Designing a nanobody against an Mrr-like N-terminal domain

How does a binder cover exposed aromatic rings when charged side chains lie right beside them? Rings favor greasy neighbors, while charges are costly to bury without a partner. That is the problem posed by a largely helical site on our target, the restriction system protein Mrr-like N-terminal domain-containing protein from Lactobacillaceae.

The target sequence: MSGFAKMTTYKKEEFLEKEILNYLQKIHQPATRTQIAEYLVKNTDSIPNDSLKYVTSKKTGREYVPFMNRLSFAITSLRKAQLIDHPKRGTTVLTKLGQDINPDNEKYIHKLVMKGWAKL

The starting nanobody (VHH): QVKLEESGGGSVQAGGSLRLSCAASGHIGSRIAMGWFRQVPGKEREGVARILPRFSYTWYADSVRDRFTISQDNAKNTVYLQMNSLKLEDTAIYYCTLLSMRFDGPLIEEEVWGQGTQVTVSS

A model of the two together, with the target as the first chain:
């Protein structure tokens, strides 16, 4: 089982938050959720190359892509942290803070995400 | 699709203790935050305590800090509020809340509220 697949849900989200920022900082342009997912699966050794295959939910009977669920949570957390924004539905851009942040500063990103979710 | 069941409310003398429980069921998804609000009739609801499991973060209103403790049992999707050294001013309807993200086709971010449980503190 690959390194990403062995991670807990929270570790997967933290890992993806970092990798999404790395990608968006690299391309300097808007990206869709699908573009982000395809890039990360293709270019990240710890993510299995078949991560975009559909599976059937035992709870609901629906087909879904588990990686896309994790990715969507990570994207939402980055928006709560004000590191990204959605100027159009389905499109992700870096904010000024997102452009400037060091993606390797995991403690700082963790703090921003926590503060974004903690707002009452 | 998500339901919150509160229990543990009731009447107690000042200085006493109560423990509230709130169990989430249904299509819970990812529990981003769980917590407790309270409302005295005729007043606005106020936050009491909140827990964010991913971050090991707990928050408490100043009025209950050091007297109330929020905790959780992830296996049971349940959050608890241990209320110690209860005061007359703690009398209120206590509501459990859940902030979740789940998939139902699209990603849904939803804040769910319980129906409330009465806590009455008497002298």
């Amino acid at each position: 089982m690959s390194g990403f697949a062995k991670m807990t849900t929270y570790k997967k989200e933290e890992f993806l938050e970092k990798e999404i920022l790395n990608y968006l900082q690299k391309i300097h342009q808007p990206a869709t959720r699908t573009q982000i997912a395809e890039y990360l699966v293709k270019n990240t050794d710890s993510i299995p190359n078949d991560s975009l295959k559909y599976v059937t939910s035992k709870k609901t009977g629906r087909e879904y892509v588990p990686f896309m669920n994790r990715l969507s949570f990570a994207i939402t957390s980055l928006r709560k942290a004000q590191l990204i924004d959605h100027p159009k539905r389905g499109t992700t851009v870096l904010t000024k803070l997102g452009q400037d942040i060091n993606p390797d500063n995991e403690k700082y990103i963790h703090k921003l995400v926590m503060k974004g979710w903690a707002k009452l | 699709q998500v339901k919150l069941e509160e229990s543990g409310g009731g009447s107690v003398q000042a200085g006493g203790s109560l423990r509230l429980s709130c169990a989430a069921s249904g299509h819970i998804g990812s529990r981003i935050a769980m917590g407790w609000f309270r409302q005295v009739p005729g007043k606005e609801r106020e936050g009491v305590a909140r827990i964010l499991p991913r971050f090991s973060y707990t928050w408490y209103a100043d009025s209950v800090r050091d007297r109330f403790t929020i905790s959780q049992d992830n296996a049971k999707n349940t959050v608890y509020l241990q209320m110690n050294s209860l005061k007359l001013e703690d009398t209120a309807i206590y509501y459990c809340t859940l902030l979740s993200m789940r998939f139902d086709g699209p990603l849904i971010e939803e804040e769910v509220w319980g129906q409330g449980t009465q806590v009455t503190v008497s002298s």

All structures and binding effects here are computed, not measured. Residues are numbered sequentially along each chain, not by an antibody scheme. Each step makes one or more replacements in the binding loops (CDR1, CDR2 and CDR3) of the running best, which at first is the starting nanobody.

1. D104A removes a CDR3 aspartate that forms a salt bridge with target Arg62. The replacement is predicted to impair binding and is dropped. Ala104 has no steady contact with the target, so the lost charge pair is the likely cost.

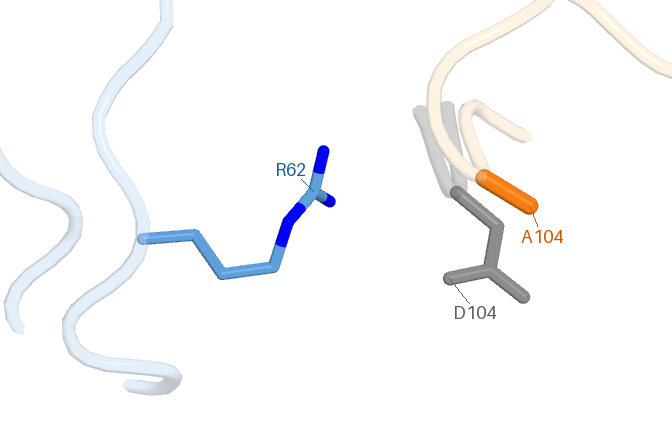
D104A beside target Arg62, with the old side chain in gray, the new one in orange and target residues in blue. Each close-up shows one of several predicted models, with close polar atoms joined by dashes; a bond that most other predictions lack is treated as absent in the text.

2. L52E puts an acid in CDR2, where leucine rests against target Trp117 and Ala118. This is predicted to impair binding severely, and Leu52 stays. No reliable bound arrangement emerges, so the new contacts are unknown, but a carboxylate would plausibly be hard to bury against this nonpolar patch.

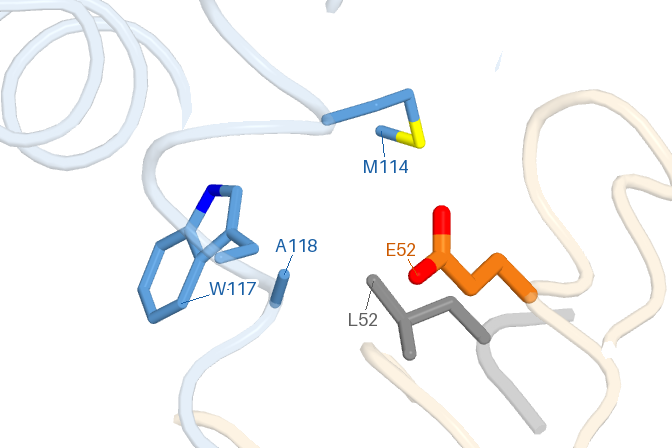
L52E with target Met114, Trp117 and Ala118.

3. S30N in CDR1 comes with F103H and L107P in CDR3. All three old residues touch target Phe73; both CDR3 residues also meet target Ser72, and the phenylalanine reaches Asn69. The combination is predicted to impair binding and is set aside. Asn30 keeps target Phe73 and hydrogen-bonds to Arg70, but His103 only grazes target Tyr64 and Asn69, and Pro107 retains just Ser72. Poorer coverage of Phe73 may be responsible, though no single replacement can be blamed.

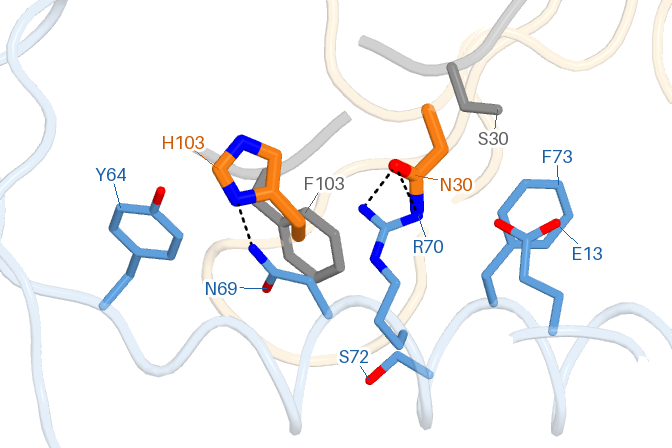
F103H and S30N with target Tyr64, Asn69, Arg70, Ser72 and Phe73.

4. M101L changes a CDR3 methionine lying against target Phe73, Thr76 and Trp117. Leucine is predicted to improve binding and joins the running best. It touches both rings but not Thr76. The contacts alone do not explain the gain; perhaps a less flexible side chain pays less to settle here.

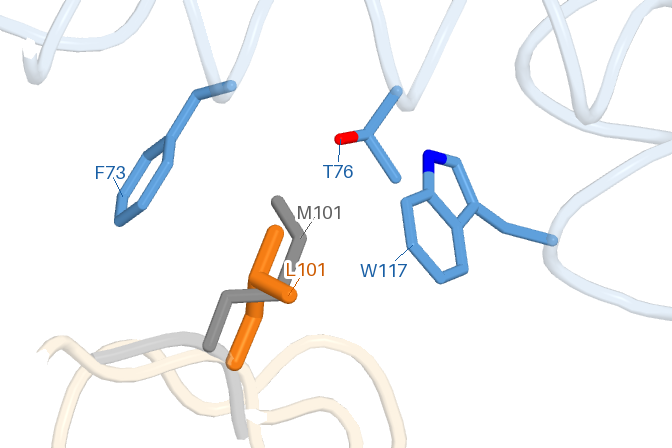
M101L with target Phe73, Thr76 and Trp117.

5. S30I in CDR1 is paired with R54Y and F55L in CDR2. Ser30 brushes target Phe73, Arg54 meets target Tyr10 and forms salt bridges with Glu13 and Glu17, and Phe55 lies against target His110, Val113, Met114 and Trp117. Together the replacements are predicted to impair binding greatly, and none is kept. The nanobody shifts: Ile30 still only brushes Phe73, Tyr54 finds no steady partner, Leu55 moves to Tyr10, and binder Glu109 leaves Trp117. Losing both salt bridges and aromatic packing probably contributes.

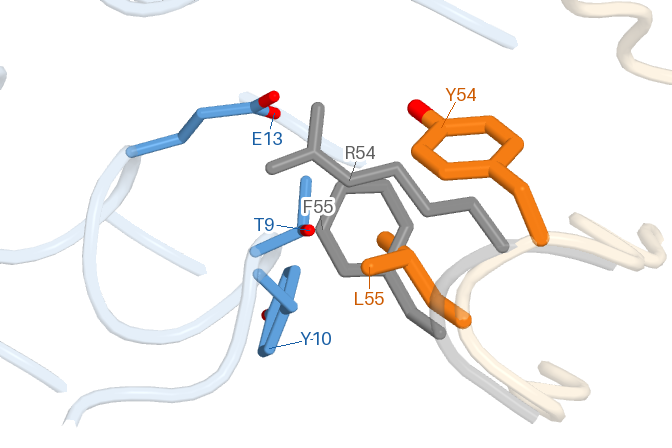
R54Y and F55L near target Thr9, Tyr10 and Glu13, with the old binder laid onto the new pose.

6. L107W enlarges a CDR3 leucine that touches target Ser72 and Phe73. The change is predicted to impair binding sharply, so leucine remains. Trp107 meets target Met68, Asn69 and Ser72, hydrogen-bonding to the last, and CDR1 gains contacts with target Arg70 and Phe73. However, the indole misses Phe73, and binder Phe103 loses Asn69. Its bulk may disturb CDR3 more than the new contacts can repay.

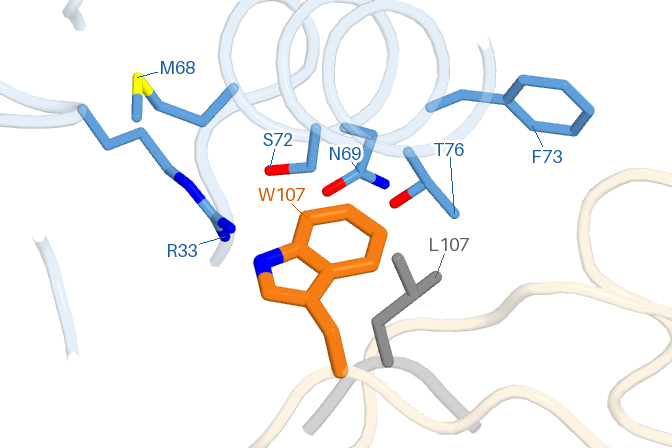
L107W with target Met68, Asn69, Ser72 and Phe73.

7. Y57I exchanges a CDR2 tyrosine resting on target Met114 for a branched aliphatic residue. It is predicted to impair binding heavily and is discarded. The complex is too uncertain to assign new contacts. Aromatic rings often pair well with methionine, and isoleucine may be unable to supply that flat surface.

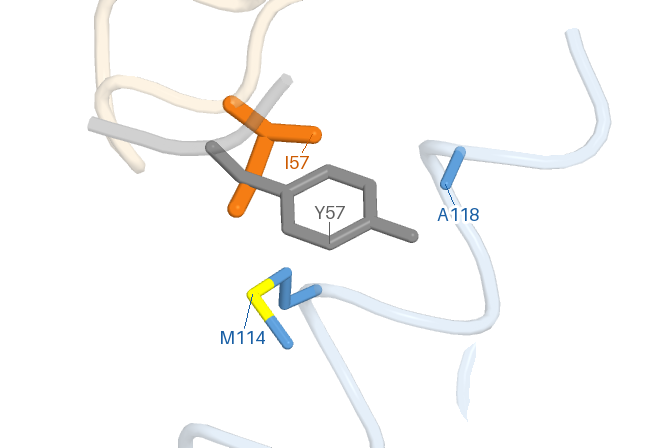
Y57I with target Met114 and Ala118.

8. F55L now appears alone, removing the CDR2 ring that contacts target His110, Val113, Met114 and Trp117. By itself it is predicted to impair binding strongly, and Phe55 stays. Leu55 touches target Tyr10 and Met114. Binder Arg31 picks up target Tyr10 and Glu13, while binder Arg54 loses its salt bridges and binder Ile32 loses Trp117. The ring seems to help position both loops in a way that leucine cannot.

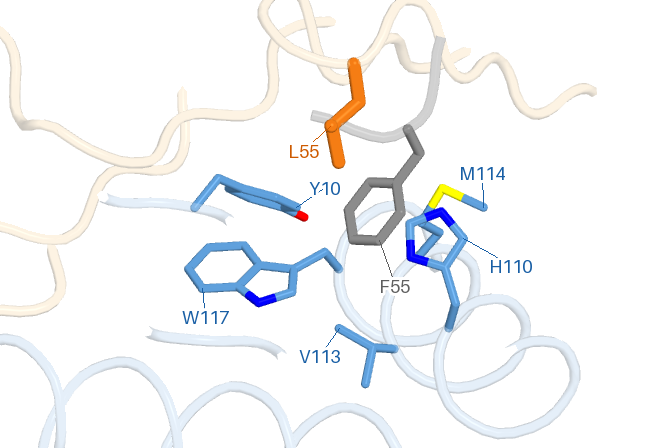
F55L with target Tyr10, His110, Val113, Met114 and Trp117.

9. S30R lengthens a CDR1 serine that only skims target Phe73. Arginine is predicted to improve binding and is carried forward. Arg30 lies against target Tyr10 and Phe73 and forms a salt bridge with Glu13. Binder Arg54 trades target Glu13 and Glu17 for Glu14, and binder Phe55 loses target Trp117. A long side chain with a positive tip apparently suits this mix of rings and acid, despite the like charge of target Arg70 nearby.

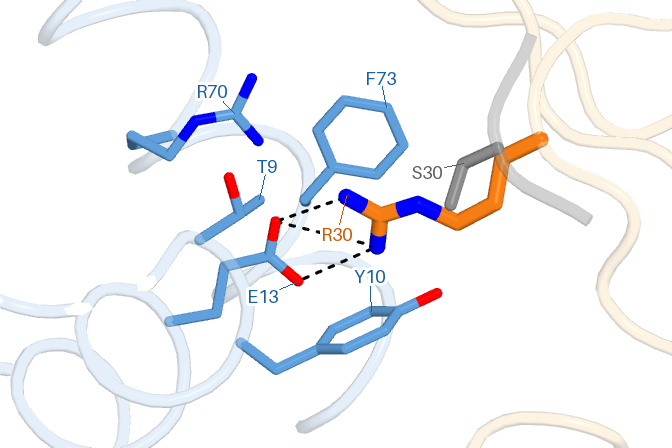
S30R with target Tyr10, Glu13, Arg70 and Phe73.

10. L99F places a ring in CDR3 where leucine contacts target Trp117. This is predicted to impair binding, leaving the running best unchanged. Phe99 keeps Trp117 and adds target Leu120, while binder Leu101 loses a contact it had gained with target Thr76. The larger residue may crowd its neighbors, although the contacts give no clear explanation.

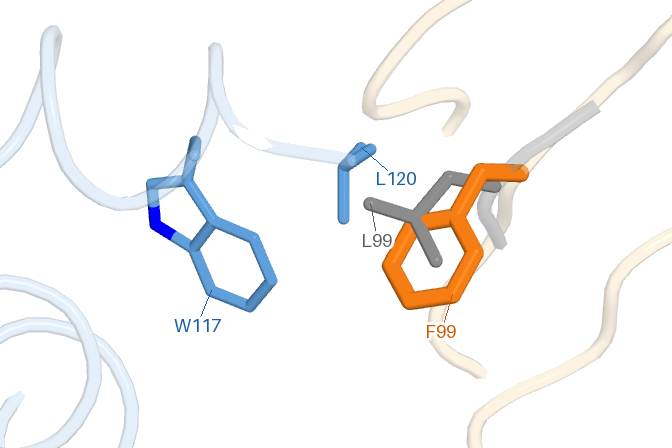
L99F with target Trp117 and Leu120.

11. I32V trims a carbon from a CDR1 residue that also touches target Trp117. Predicted binding is about the same, and the running best keeps isoleucine. Val32 still reaches Trp117, suggesting that the extra carbon matters little here.

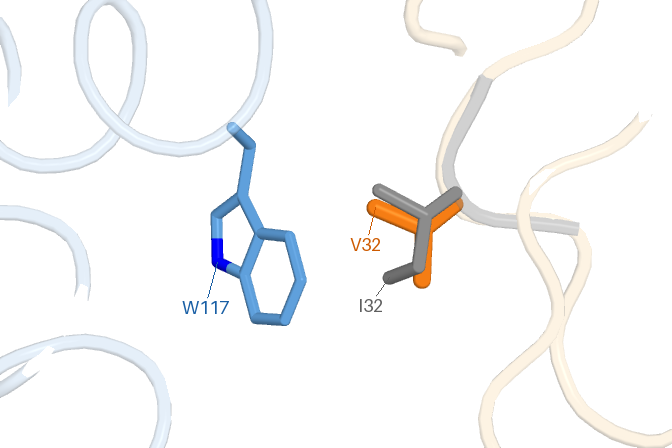
I32V with target Trp117.

12. L99V shortens the CDR3 leucine beside target Trp117. Valine is predicted to impair binding and is not adopted. It still touches Trp117, and binder Arg54 regains a salt bridge with target Glu17, so the contacts do not account for the decline. Taken with step 10, it suggests that leucine's size and shape fit best among those tried.

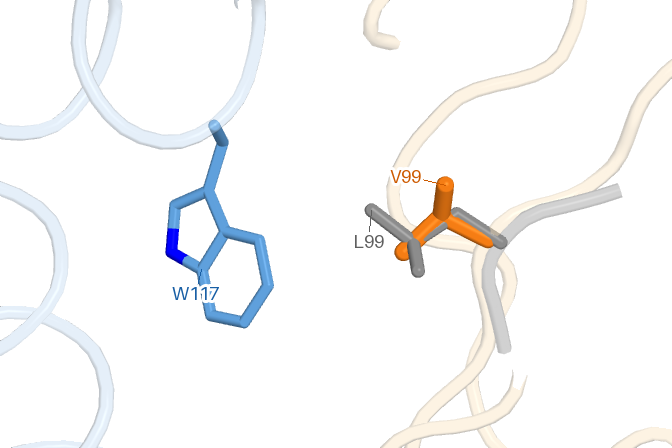
L99V with target Trp117.

13. W59T swaps a large CDR2 ring, which rests on target Leu120, for a small polar side chain. Predicted binding hardly changes, and Trp59 is retained. Thr59 touches target Ala118 and Leu120 while other contacts rearrange, so this position does not appear to need an indole.

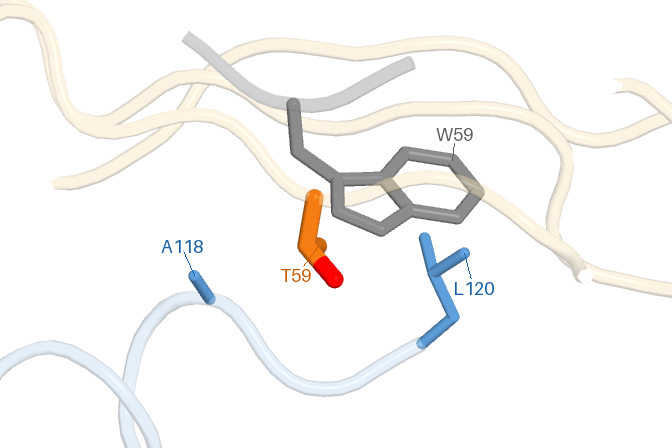
W59T with target Ala118 and Leu120.

14. R54E reverses the charge of the CDR2 arginine that lies on target Tyr10 and pairs with Glu14. The reversal is predicted to impair binding and is dropped. Glu54 has only a glancing contact with Tyr10 and no salt bridge. Repulsion from the target's cluster of glutamates probably adds to the cost.

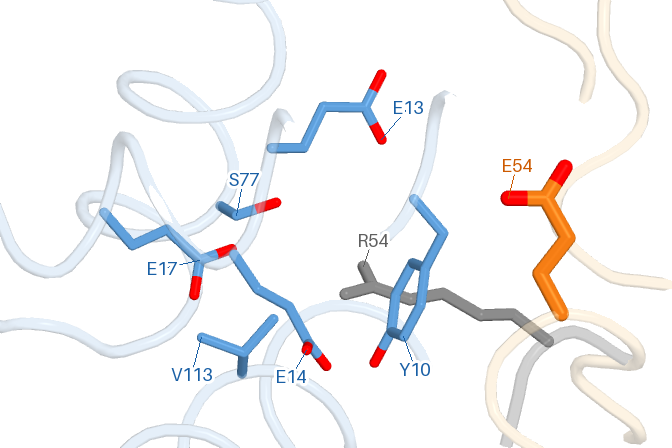
R54E with target Tyr10, Glu13, Glu14 and Glu17.

15. I32P in CDR1 accompanies L99F and R102W in CDR3. Ile32 and Leu99 touch target Trp117, while Arg102 has no lasting target contact. The set is predicted to impair binding and is not kept. Pro32 and Phe99 both meet Trp117, and Trp102 finds no partner. Phe99 also touches target Lys80, which loses its salt bridge to binder Glu109. L99F was unfavorable alone and may contribute again, but the other effects cannot be separated.

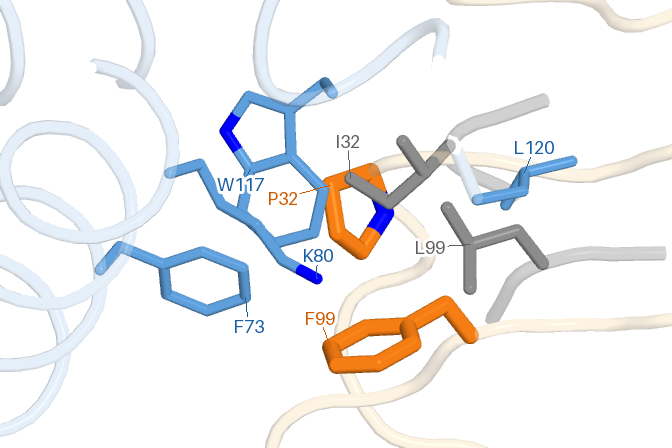
L99F and I32P with target Phe73, Lys80, Trp117 and Leu120.

16. R54D puts a shorter acid in place of the CDR2 arginine that contacts target Tyr10 and Glu14. Aspartate, too, is predicted to impair binding, so Arg54 stays. Asp54 merely grazes Tyr10, and the salt bridge is gone. Similar results from acids of different lengths point to charge as the likely problem.

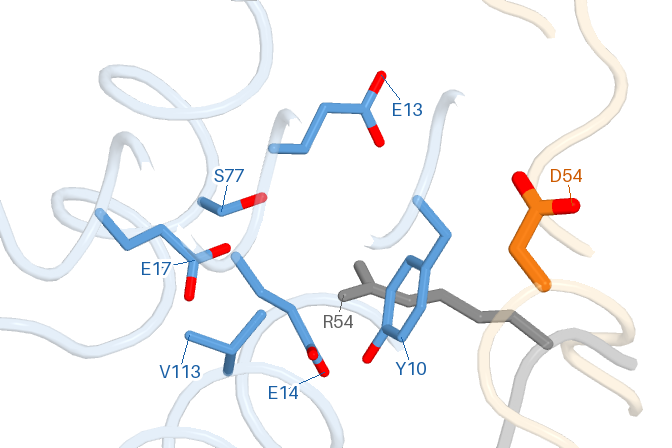
R54D with target Tyr10, Glu13, Glu14 and Glu17.

17. I32V, F55Y and L101F alter all three loops. Ile32 touches target Trp117; Phe55 touches target His110, Val113 and Met114; and Leu101 touches target Phe73, Thr76 and Trp117. The combination is predicted to improve binding and becomes the running best. In a shifted pose, Val32 and Phe101 each contact both Phe73 and Trp117, while Tyr55 keeps Met114. Binder Arg50 gains a hydrogen bond to the backbone of Trp117, though binder Phe103 and Leu107 give up some contacts. A better fit around the target's rings is plausible, but the credit belongs to the set.

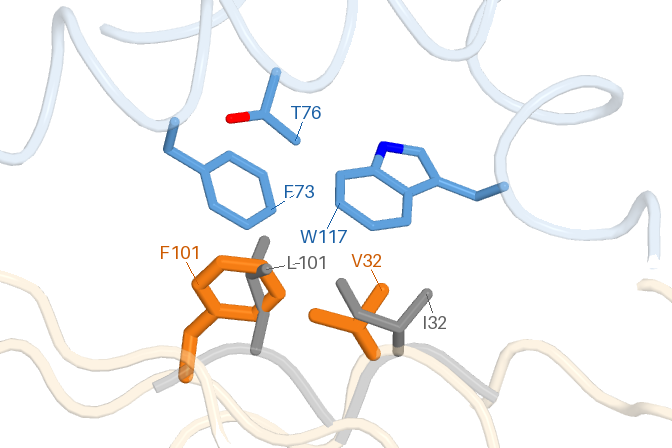
L101F and I32V with target Phe73, Thr76 and Trp117.

18. R30W in CDR1 comes with L52I and R54A in CDR2. Arg30 contacts target Tyr10, Phe73 and Glu13; Leu52 contacts target Met114, Trp117 and Ala118; and Arg54 contacts target Tyr10 and Glu14. These replacements are predicted to impair binding severely and are discarded. Ile52 keeps the same partners, but Trp30 touches only target Thr9, and Ala54 only Tyr10. The pose shifts, and CDR3 loses contacts with target Ser57, Thr60 and Tyr64. Removing the arginines' salt bridges is a likely cause, though it is not isolated here.

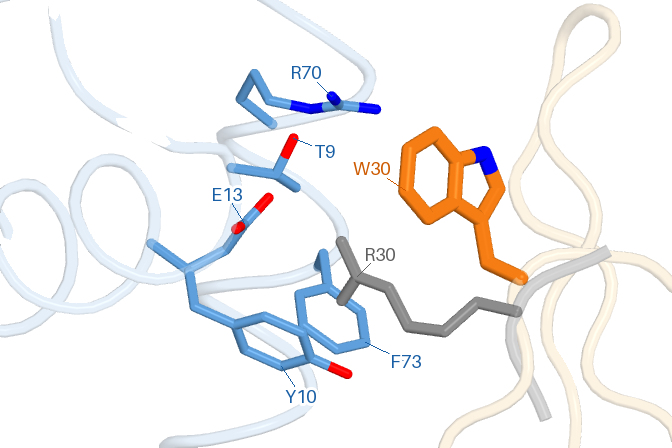
R30W with target Thr9, Tyr10, Glu13, Arg70 and Phe73.

The overall best is the design from step 17, which is predicted to bind far better than the start and has a confidently modelled interface. It carries S30R, I32V, F55Y and M101F, the last reached by way of leucine.

Its sequence: QVKLEESGGGSVQAGGSLRLSCAASGHIGRRVAMGWFRQVPGKEREGVARILPRYSYTWYADSVRDRFTISQDNAKNTVYLQMNSLKLEDTAIYYCTLLSFRFDGPLIEEEVWGQGTQVTVSS

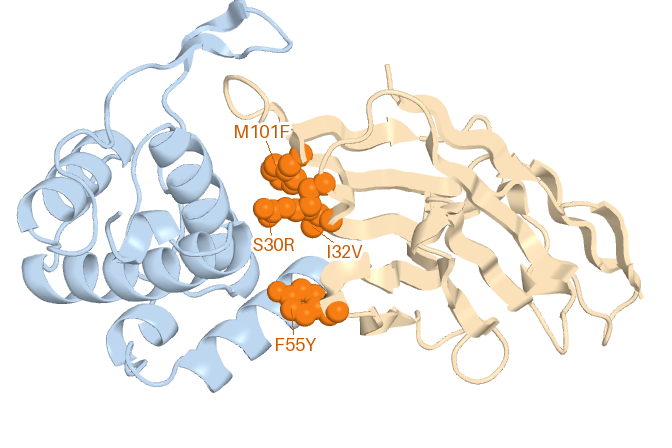
The final complex, with the target in pale blue, the binder in pale orange and side chains that differ from the start as orange spheres.

What does this target want from a binder? The predictions favor a hydrophobic center over target Phe73 and Trp117. In the best design, binder Val32 and Phe101 span both rings, supported by Leu99 and Phe103. Along the target helix bearing Met114 and Ala118, they favor a nonpolar residue at binder position 52 and aromatic rings at 55 and 57. Position 59 is more forgiving, and position 32 accepts either isoleucine or valine.

Beside that center, the predictions favor positive charge, with binder Arg30 and Arg54 lying against target Tyr10 and pairing with Glu13 and Glu14. They also favor keeping Asp104 and Leu107 in CDR3. In the final model, this stretch makes backbone hydrogen bonds with target Ser57, Thr60 and Asn69, and Asp104 no longer shows its original salt bridge.

The changes to avoid are acids at binder positions 52 and 54, aliphatic substitutes for the rings at 55 and 57, phenylalanine or valine at 99, and tryptophan at 107. Predicted binding benefits more from matching the local shape and charge than from simply adding contacts.